Editing a minibinder against EACC1

The surface that this binder covers is formed by a strand and a neighbouring helix of effector-associated constant component EACC1, from Micromonosporaceae. The strand alternates charged and hydrophobic side chains, and the helix presents small, hydrophobic and basic ones. The 64-residue minibinder lays its second strand alongside the target's strand and rests its second helix against the target's helix. Every structure and every statement about binding here comes from a computed prediction of the interface, not from measurement.

The target sequence, which may be one domain of the protein: MRVVVDVHGDDDAVARLHSWLWDRPGLAAVEISRGRGEVGPGDLGAAEVLMFMASDVMLPLILNALYDFFRDRRRSRPSERPRLVITRTDLPDGVRRVELEFEGPAETVVDLARRALEAPGQSA

The starting binder: QISEFELPIGAREDGYSEADFERRLAEVARRNGLSPARVDLFRELFRIASRGGAPMTVRETVRR

This is the structural model for those sequences.
């Protein structure tokens, strides 16, 4: 199964994340692109989005890269509280969509995202 | 058929308490048939978000 992971945040964080990922070899099987995300009520508006498209078995690698980025960013910006919206969409038809909106210390934000997004969806 | 819910997670200064969360979680679980493992996951997220000062909102949609 393939998934799309969209990361929305402040534009500086998204831009630096994209640059930070450019030279990382662990994501070769992951398609990464930038764009303007679709938004609904309560979203960040027409903010830049970083889109990851891959097989679902690559999801842990994507989340590990986000964790590493935000942990490194905390070292240089220890008081930063990133506000992020991370969306997982299961393909082919978006059978399951999980959207997480959060704000807080980077390590906690990414820990929450990992735990929330790696769990498979189960309908009753 | 579409199953959809929104769940605020983490204690908040606007008054959203652990009791409010448990009521909302119980309703979401009943309406959407969440497994005990999923309910436990959301409780864990609440604890982490509250301790870390990182409130979050989960929105989930499932289409069939």
């Amino acid at each position: 199964m393939r998934v799309v992971v969209d990361v929305h945040g402040d534009d500086d964080a998204v831009a630096r994340l994209h640059s930070w990922l450019w030279d990382r070899p662990g994501l070769a099987a992951v398609e990464i692109s930038r764009g303007r995300g679709e938004v609904g009520p309560g979203d960040l508006g027409a903010a830049e989005v970083l889109m990851f498209m891959a097989s679902d078995v690559m999801l842990p690698l994507i989340l590990n890269a986000l964790y590493d980025f935000f942990r490194d960013r905390r070292r240089s910006r220890p008081s930063e509280r990133p506000r992020l919206v991370i969306t997982r969409t299961d393909l082919p038809d978006g059978v399951r969509r999980v959207e997480l909106e959060f704000e807080g210390p980077a390590e906690t934000v990414v820990d929450l995202a990992r735990r929330a997004l790696e769990a498979p969806g189960q309908s009753a | 058929q579409i199953s959809e819910f929104e769940l605020p997670i983490g204690a908040r200064e606007d008054g959203y308490s652990e009791a409010d969360f448990e009521r909302r979680l119980a309703e979401v679980a009943r309406r959407n048939g969440l497994s005990p493992a999923r309910v436990d996951l959301f409780r864990e997220l609440f604890r982490i978000a509250s301790r870390g000062g990182a409130p979050m909102t989960v929105r989930e949609t499932v289409r069939r």

The target's strand runs from Arg96 to Glu103, and its helix carries Thr108, Leu112, Arg115 and Ala116. Below, every residue numbered above 80 belongs to the target, and all others to the binder. Each step is compared with the reference, the best design so far, which at first is the starting binder.

Under Ile48Tyr and Thr61Trp, the predicted affinity moves sharply downward. In the reference, Ile48 on the binder's helix lies against the target's Leu112 and Arg115, while Thr61 makes a main-chain hydrogen bond with Arg97. The variant has no reliable placement on the target. Either aromatic ring may be too bulky for its site, but the step cannot tell us which.

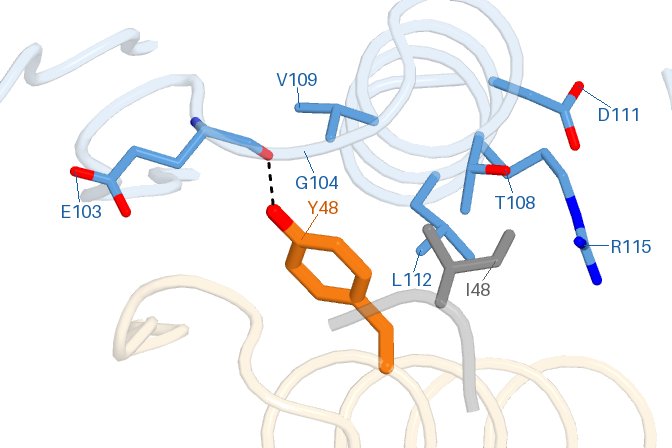
Ile48Tyr near the target's Thr108, Leu112 and Arg115, with the old side chain gray, the new one orange and target residues blue. In every panel, a dashed line is a polar contact in that particular model; the discussion ignores those that don't recur across predictions.

Met56Val, on the binder's strand, lowers the predicted affinity. Methionine reaches the target's Leu100, Phe102 and Leu112, bridging strand and helix. Valine touches Thr108 and Leu112 on the helix alone. It is still hydrophobic, but apparently too short to span the groove between the two.

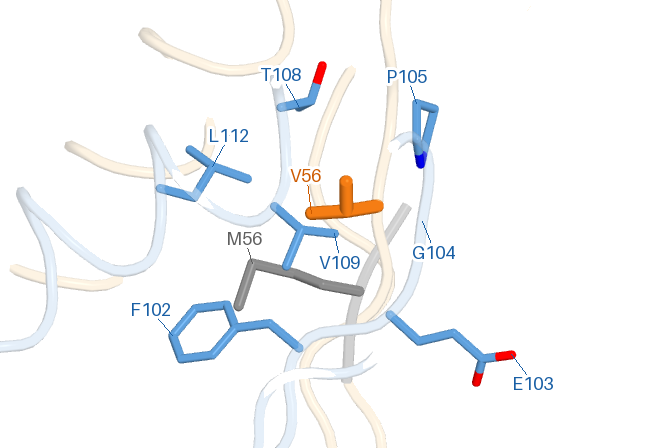
Met56Val with the target's Phe102, Thr108 and Leu112.

When it comes to Glu60Leu, modelled binding gets much worse. The binder's Glu60 forms a salt bridge with the target's Arg96 and leans on Val98. Leucine cannot supply the charge, and the model no longer settles on a complex. This design seems to depend on an acidic partner for Arg96.

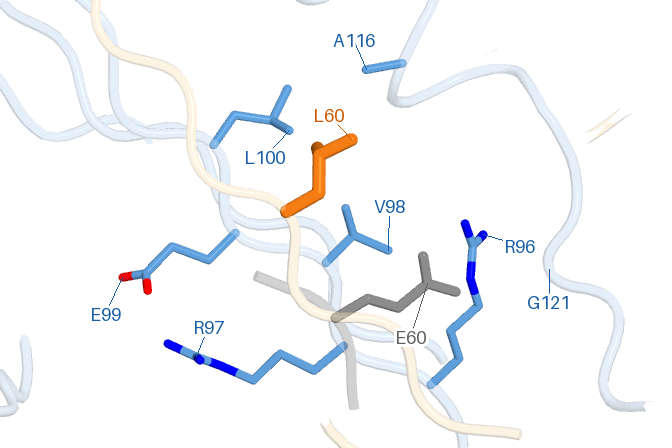
Glu60Leu, laid onto the reference pose, with the target's Arg96, Val98 and Leu100.

Modelling Ala49Trp with Gly52Phe suggests far poorer binding. Both sit toward the end of the binder's helix, where Ala49 meets the target's Leu112 and Gly52 grazes Pro105 and Thr108. No dependable complex emerges. Small residues let helices approach closely, so one or both rings probably hold the partners apart.

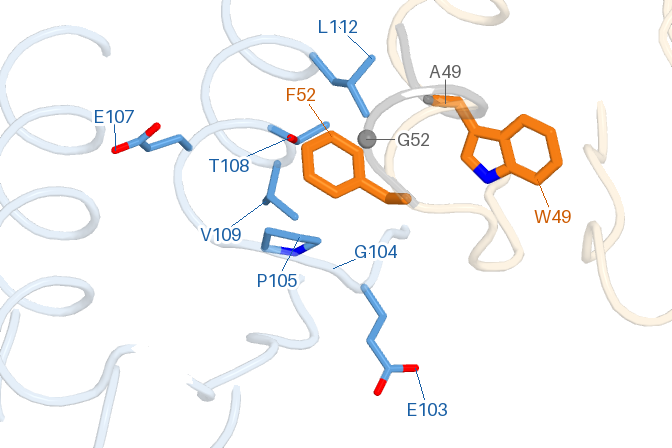
Ala49Trp and Gly52Phe, laid onto the reference pose, with the target's Pro105, Thr108 and Leu112.

In terms of predicted binding, Leu41Thr with Arg63Lys is neither a gain nor a loss. Leu41 on the binder's helix rests on the target's Arg115, whereas threonine only brushes Arg115 and Glu118. In the binder's tail, lysine keeps both the charge of Arg63 and its main-chain bond to Val95. The leucine contact looks dispensable here, but the pair is not carried forward.

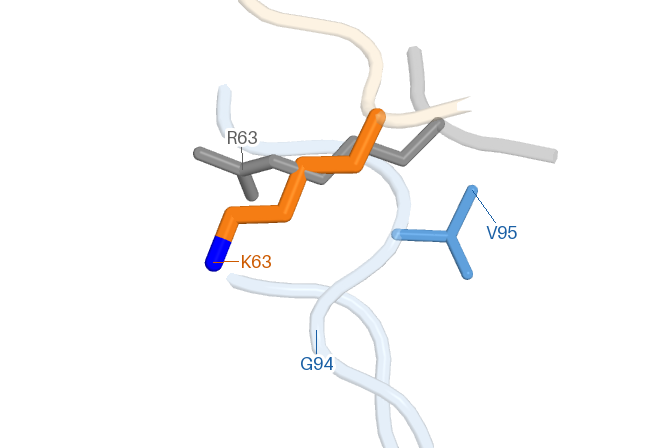
Arg63Lys with the target's Gly94 and Val95.

With Arg38Phe, computed binding comes out far weaker than for the reference. Arg38, on the binder's helix, lies near the target's Arg96, so removing its positive charge might seem helpful. Yet the variant finds no convincing position on the target. The contacts do not explain this, although a rigid hydrophobic ring may be ill suited to a polar edge.

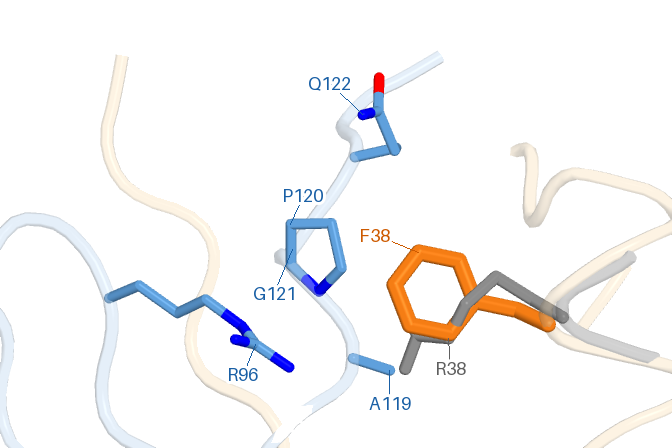
Arg38Phe, laid onto the reference pose, with the target's Arg96, Ala119 and Pro120.

Under Leu41Trp and Met56Gln, the expected affinity falls steeply, and the binder's placement becomes uncertain. Tryptophan adds bulk where Leu41 met the target's Arg115. Glutamine is about as long as methionine, but brings a polar amide to the site among Leu100, Phe102 and Leu112. Burying an amide without a partner is costly, though either edit could be responsible.

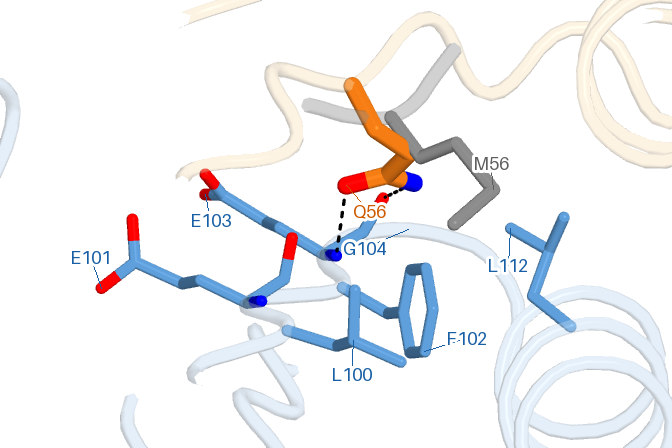
Met56Gln with the target's Leu100, Phe102 and Leu112.

Glu44Asp leaves the predicted affinity essentially unchanged. Glu44 on the binder's helix forms a salt bridge with the target's Arg115, while the shorter aspartate makes no lasting contact. Elsewhere, the binder's Arg63 settles against Val95. Either the bridge is worth little or the new contact offsets it. The reference keeps glutamate.

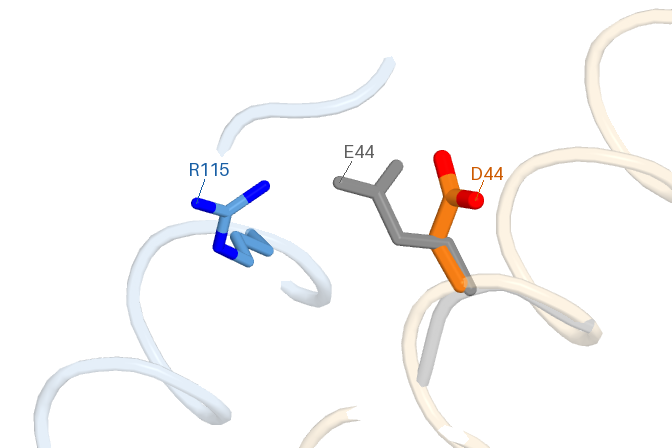
Glu44Asp with the target's Arg115.

For Ile2Pro together with Thr61Glu, modelled binding gets better. Position 2, in a loop at the binder's start, has no persistent target contact before or after. At position 61, the main-chain bond moves from the target's Arg97 to Val95, suggesting that the strands have slid along each other. An acid may suit the neighbourhood of Arg96 and Arg97, but no salt bridge is seen for it, and neither edit can be credited alone. Both enter the reference.

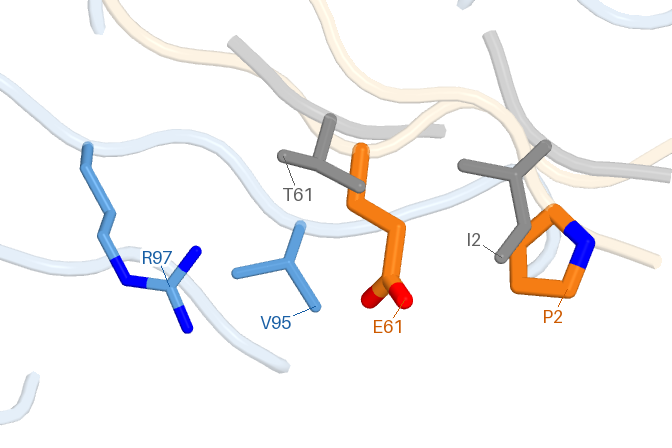
Thr61Glu and Ile2Pro with the target's Val95 and Arg97.

Modelling Arg38Lys with Arg63Ala suggests roughly unchanged binding. Lys38 gives up arginine's contact with the target's Arg96, and the main-chain bond at position 63 moves from Asp93 to Val95. The whole binder shifts. It gains contacts from Ile48 to Arg115, Gly53 to Arg81 and Pro55 to Glu103, and loses those from Leu45 to Arg115, Met56 to Leu100 and Thr57 to Glu99. These changes appear to cancel, and the reference stands.

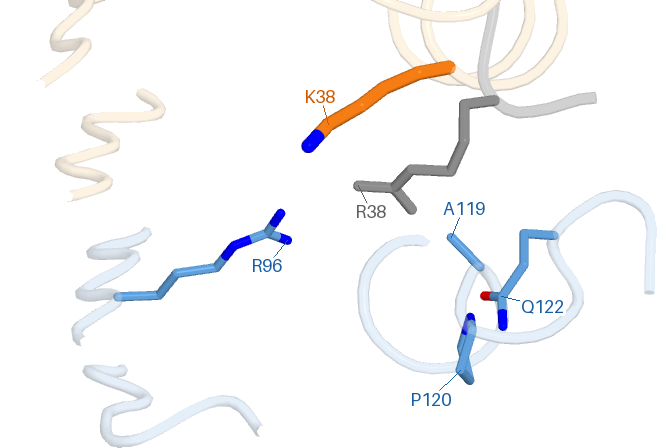
Arg38Lys with the target's Arg96, Ala119 and Pro120.

In terms of predicted binding, Arg38Lys with Glu44Phe is a long way backward from the reference. Phenylalanine removes the salt bridge to the target's Arg115, and no trustworthy complex is found. Lys38 was tolerated in the previous pair, so suspicion falls on Phe44. Since aspartate lost the same bridge harmlessly, the added bulk or the missing negative charge is the likelier cause.

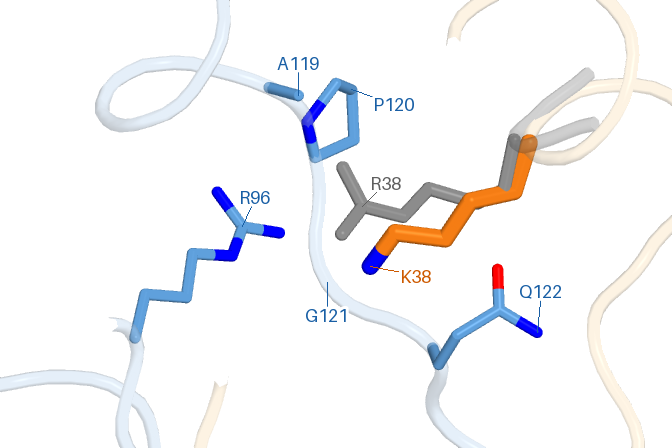
Arg38Lys, laid onto the reference pose, with the target's Arg96, Ala119 and Pro120.

With Arg63Ala alone, computed binding comes out weaker. The binder's Arg63 makes a main-chain bond with the target's Asp93, whereas alanine merely skims Asp93 and Gly94. A long basic side chain may help hold the tail by this acidic loop. Alongside Lys38, the same edit went with a shifted pose and no net loss, so its cost seems to depend on context.

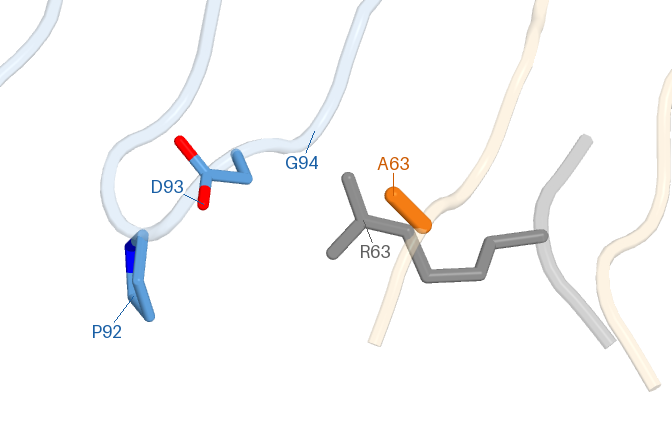
Arg63Ala with the target's Pro92, Asp93 and Gly94.

Under Ala54Ser and Arg63Tyr, the predicted affinity drops a long way, leaving no well-defined complex. Ala54, in the loop between the binder's helix and strand, lightly touches the target's Glu103, Gly104, Thr108, Val109 and Leu112. Serine brings a hydroxyl into this nook, while tyrosine removes the charge near Asp93. Either change could unsettle the interface.

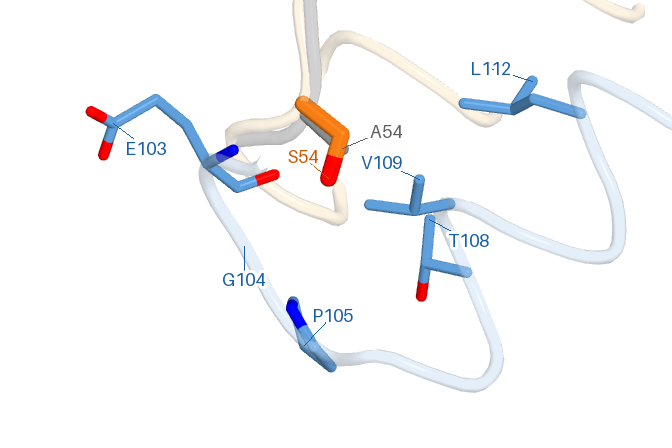
Ala54Ser, laid onto the reference pose, with the target's Gly104, Thr108, Val109 and Leu112.

Glu44Thr with Ala54Arg greatly lowers the expected affinity. Threonine cannot form the salt bridge with the target's Arg115, and arginine puts a long, charged side chain where a methyl group sat near Thr108 and Leu112. The model cannot place this variant with confidence. Crowding at position 54 is plausible, but the two effects are not separated.

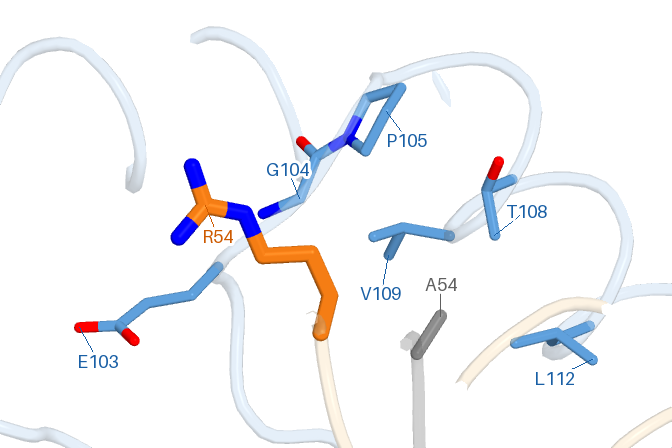
Ala54Arg with the target's Glu103, Thr108, Val109 and Leu112.

When it comes to Pro55Arg with Val58Trp, both on the binder's strand, modelled binding improves. Pro55 scarcely meets the target's Glu101 and Glu103. Arginine has the backbone NH that proline lacks, and it forms both a main-chain bond and a salt bridge with Glu103. Val58 makes only glancing contact with Arg97 and Ala116, while tryptophan covers Val98, Leu100 and Ala116, apparently filling spare room between strand and helix.

The binder also shifts. Met56 trades Leu100 for Phe102, and Gly52 and Gly53 bond to Thr108 and Arg81. The main-chain partners of Thr57 and Arg59 move from Glu99 and Arg97 to Glu101 and Glu99. Both edits have a plausible share in the gain, and both join the reference.

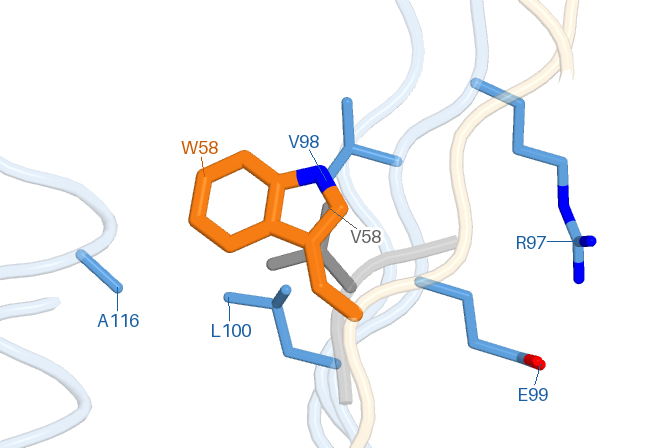
Val58Trp with the target's Val98, Leu100 and Ala116.

Modelling Thr57Ser with Arg59Leu suggests poorer binding. The binder's Arg59 forms salt bridges with the target's Glu99 and Glu101, which leucine cannot make. The strand slips, so that Ser57 pairs with Glu99 and Leu59 pairs with and leans on Arg97, and Glu44 packs less closely on Arg115. The lost charge is a likely cause, though serine also favors a strand less than threonine does.

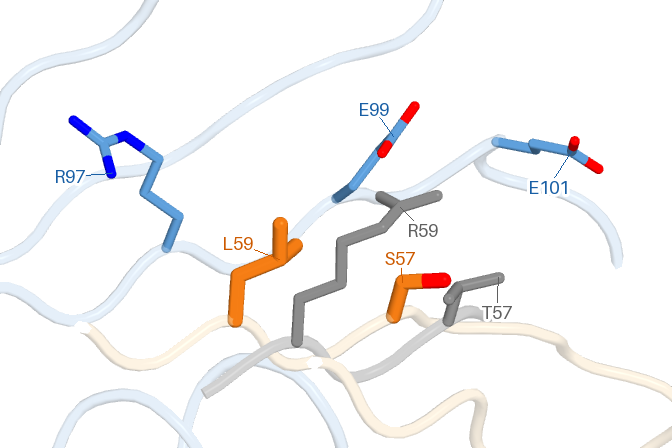
Thr57Ser and Arg59Leu with the target's Arg97, Glu99 and Glu101.

In terms of predicted binding, Arg38Ser with Leu41Met is a move backward. Serine removes the positive charge near the target's Arg96 but makes no stable contact. Methionine does not keep leucine's hold on Arg115, and the binder's Leu45 loses Ala116. The helix seems to sit more loosely, and any relief of repulsion fails to compensate.

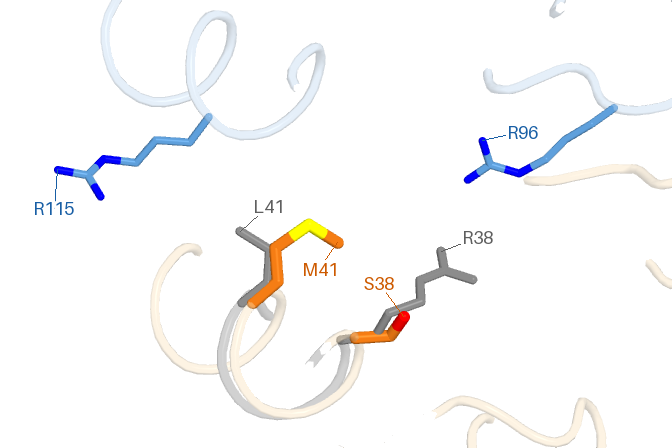
Arg38Ser and Leu41Met with the target's Arg96 and Arg115.

With Ile48Leu, computed binding comes out about equal to the reference. Leucine keeps the contact with the target's Arg115 but loses the one with Leu112. An aliphatic side chain of the same size appears to serve as well, and Ile48 stays.

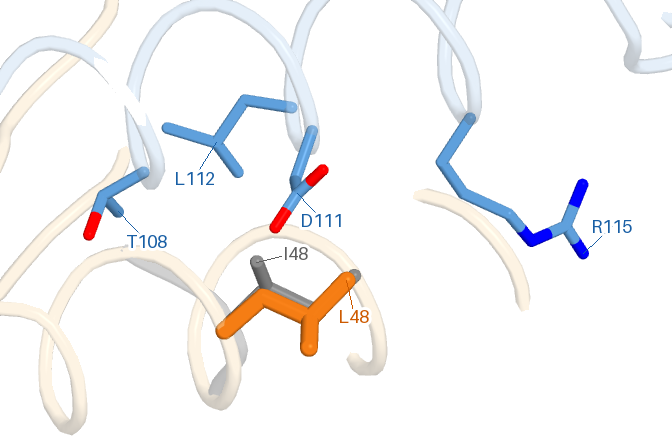
Ile48Leu with the target's Leu112 and Arg115.

Under Glu60Leu, now made on the current reference, the predicted affinity moves upward. Leucine gives up the salt bridge with the target's Arg96 and nestles against Val95, Val98 and Ala124. The binder's Met56 regains Leu100, Arg38 no longer sits close to Arg96, and Gly52 loses its bond to Thr108. The edit is kept.

The same edit was heavily penalized in the starting binder. Here the neighbouring Glu61 forms a salt bridge with Arg96, which plausibly frees position 60 to be hydrophobic, and Trp58 may steady the strand as well. An edit's value can depend on the edits that precede it.

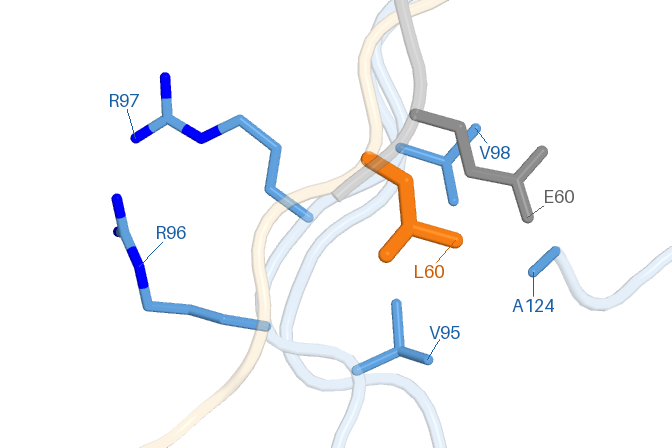
Glu60Leu with the target's Val95, Arg96, Val98 and Ala124.

The best design overall carries Ile2Pro, Pro55Arg, Val58Trp, Glu60Leu and Thr61Glu. Its modelled interface is confident, with Pro2 now touching the target's Val95, and it is predicted to bind far better than the starting binder.

Its sequence: QPSEFELPIGAREDGYSEADFERRLAEVARRNGLSPARVDLFRELFRIASRGGARMTWRLEVRR

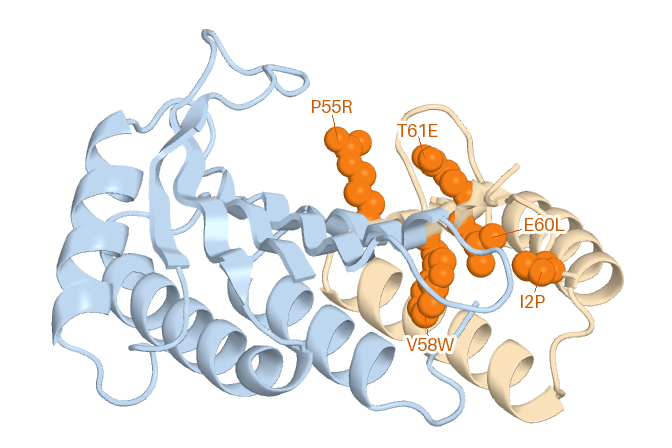
The final complex, with the target pale blue, the binder pale orange and side chains that differ from the start as orange spheres.

The predictions favor a binder that pairs with the target's strand through main-chain hydrogen bonds and matches its alternating chemistry. On the hydrophobic side, they favor a long side chain at binder position 56 for Leu100 and Phe102, a large aromatic at 58 for Val98, Leu100 and Ala116, and leucine at 60 for Val95 and Val98. On the charged side, they favor arginines at 55 and 59 for Glu103, Glu101 and Glu99, and an acid at 61 for Arg96. Support for positions 55, 58 and 61 comes from paired edits.

On the binder's helix, the favored designs keep aliphatic residues at 45 and 48 against the target's Leu112 and Arg115, an acid at 44, and small residues at 49, 52 and nearby 54. Basic residues are best retained at 38 and 63. The predictions argue against shortening Met56, removing the acid at 60 with nothing else to meet Arg96, and adding aromatic rings along the helix, although most of those rings were tried only alongside another edit.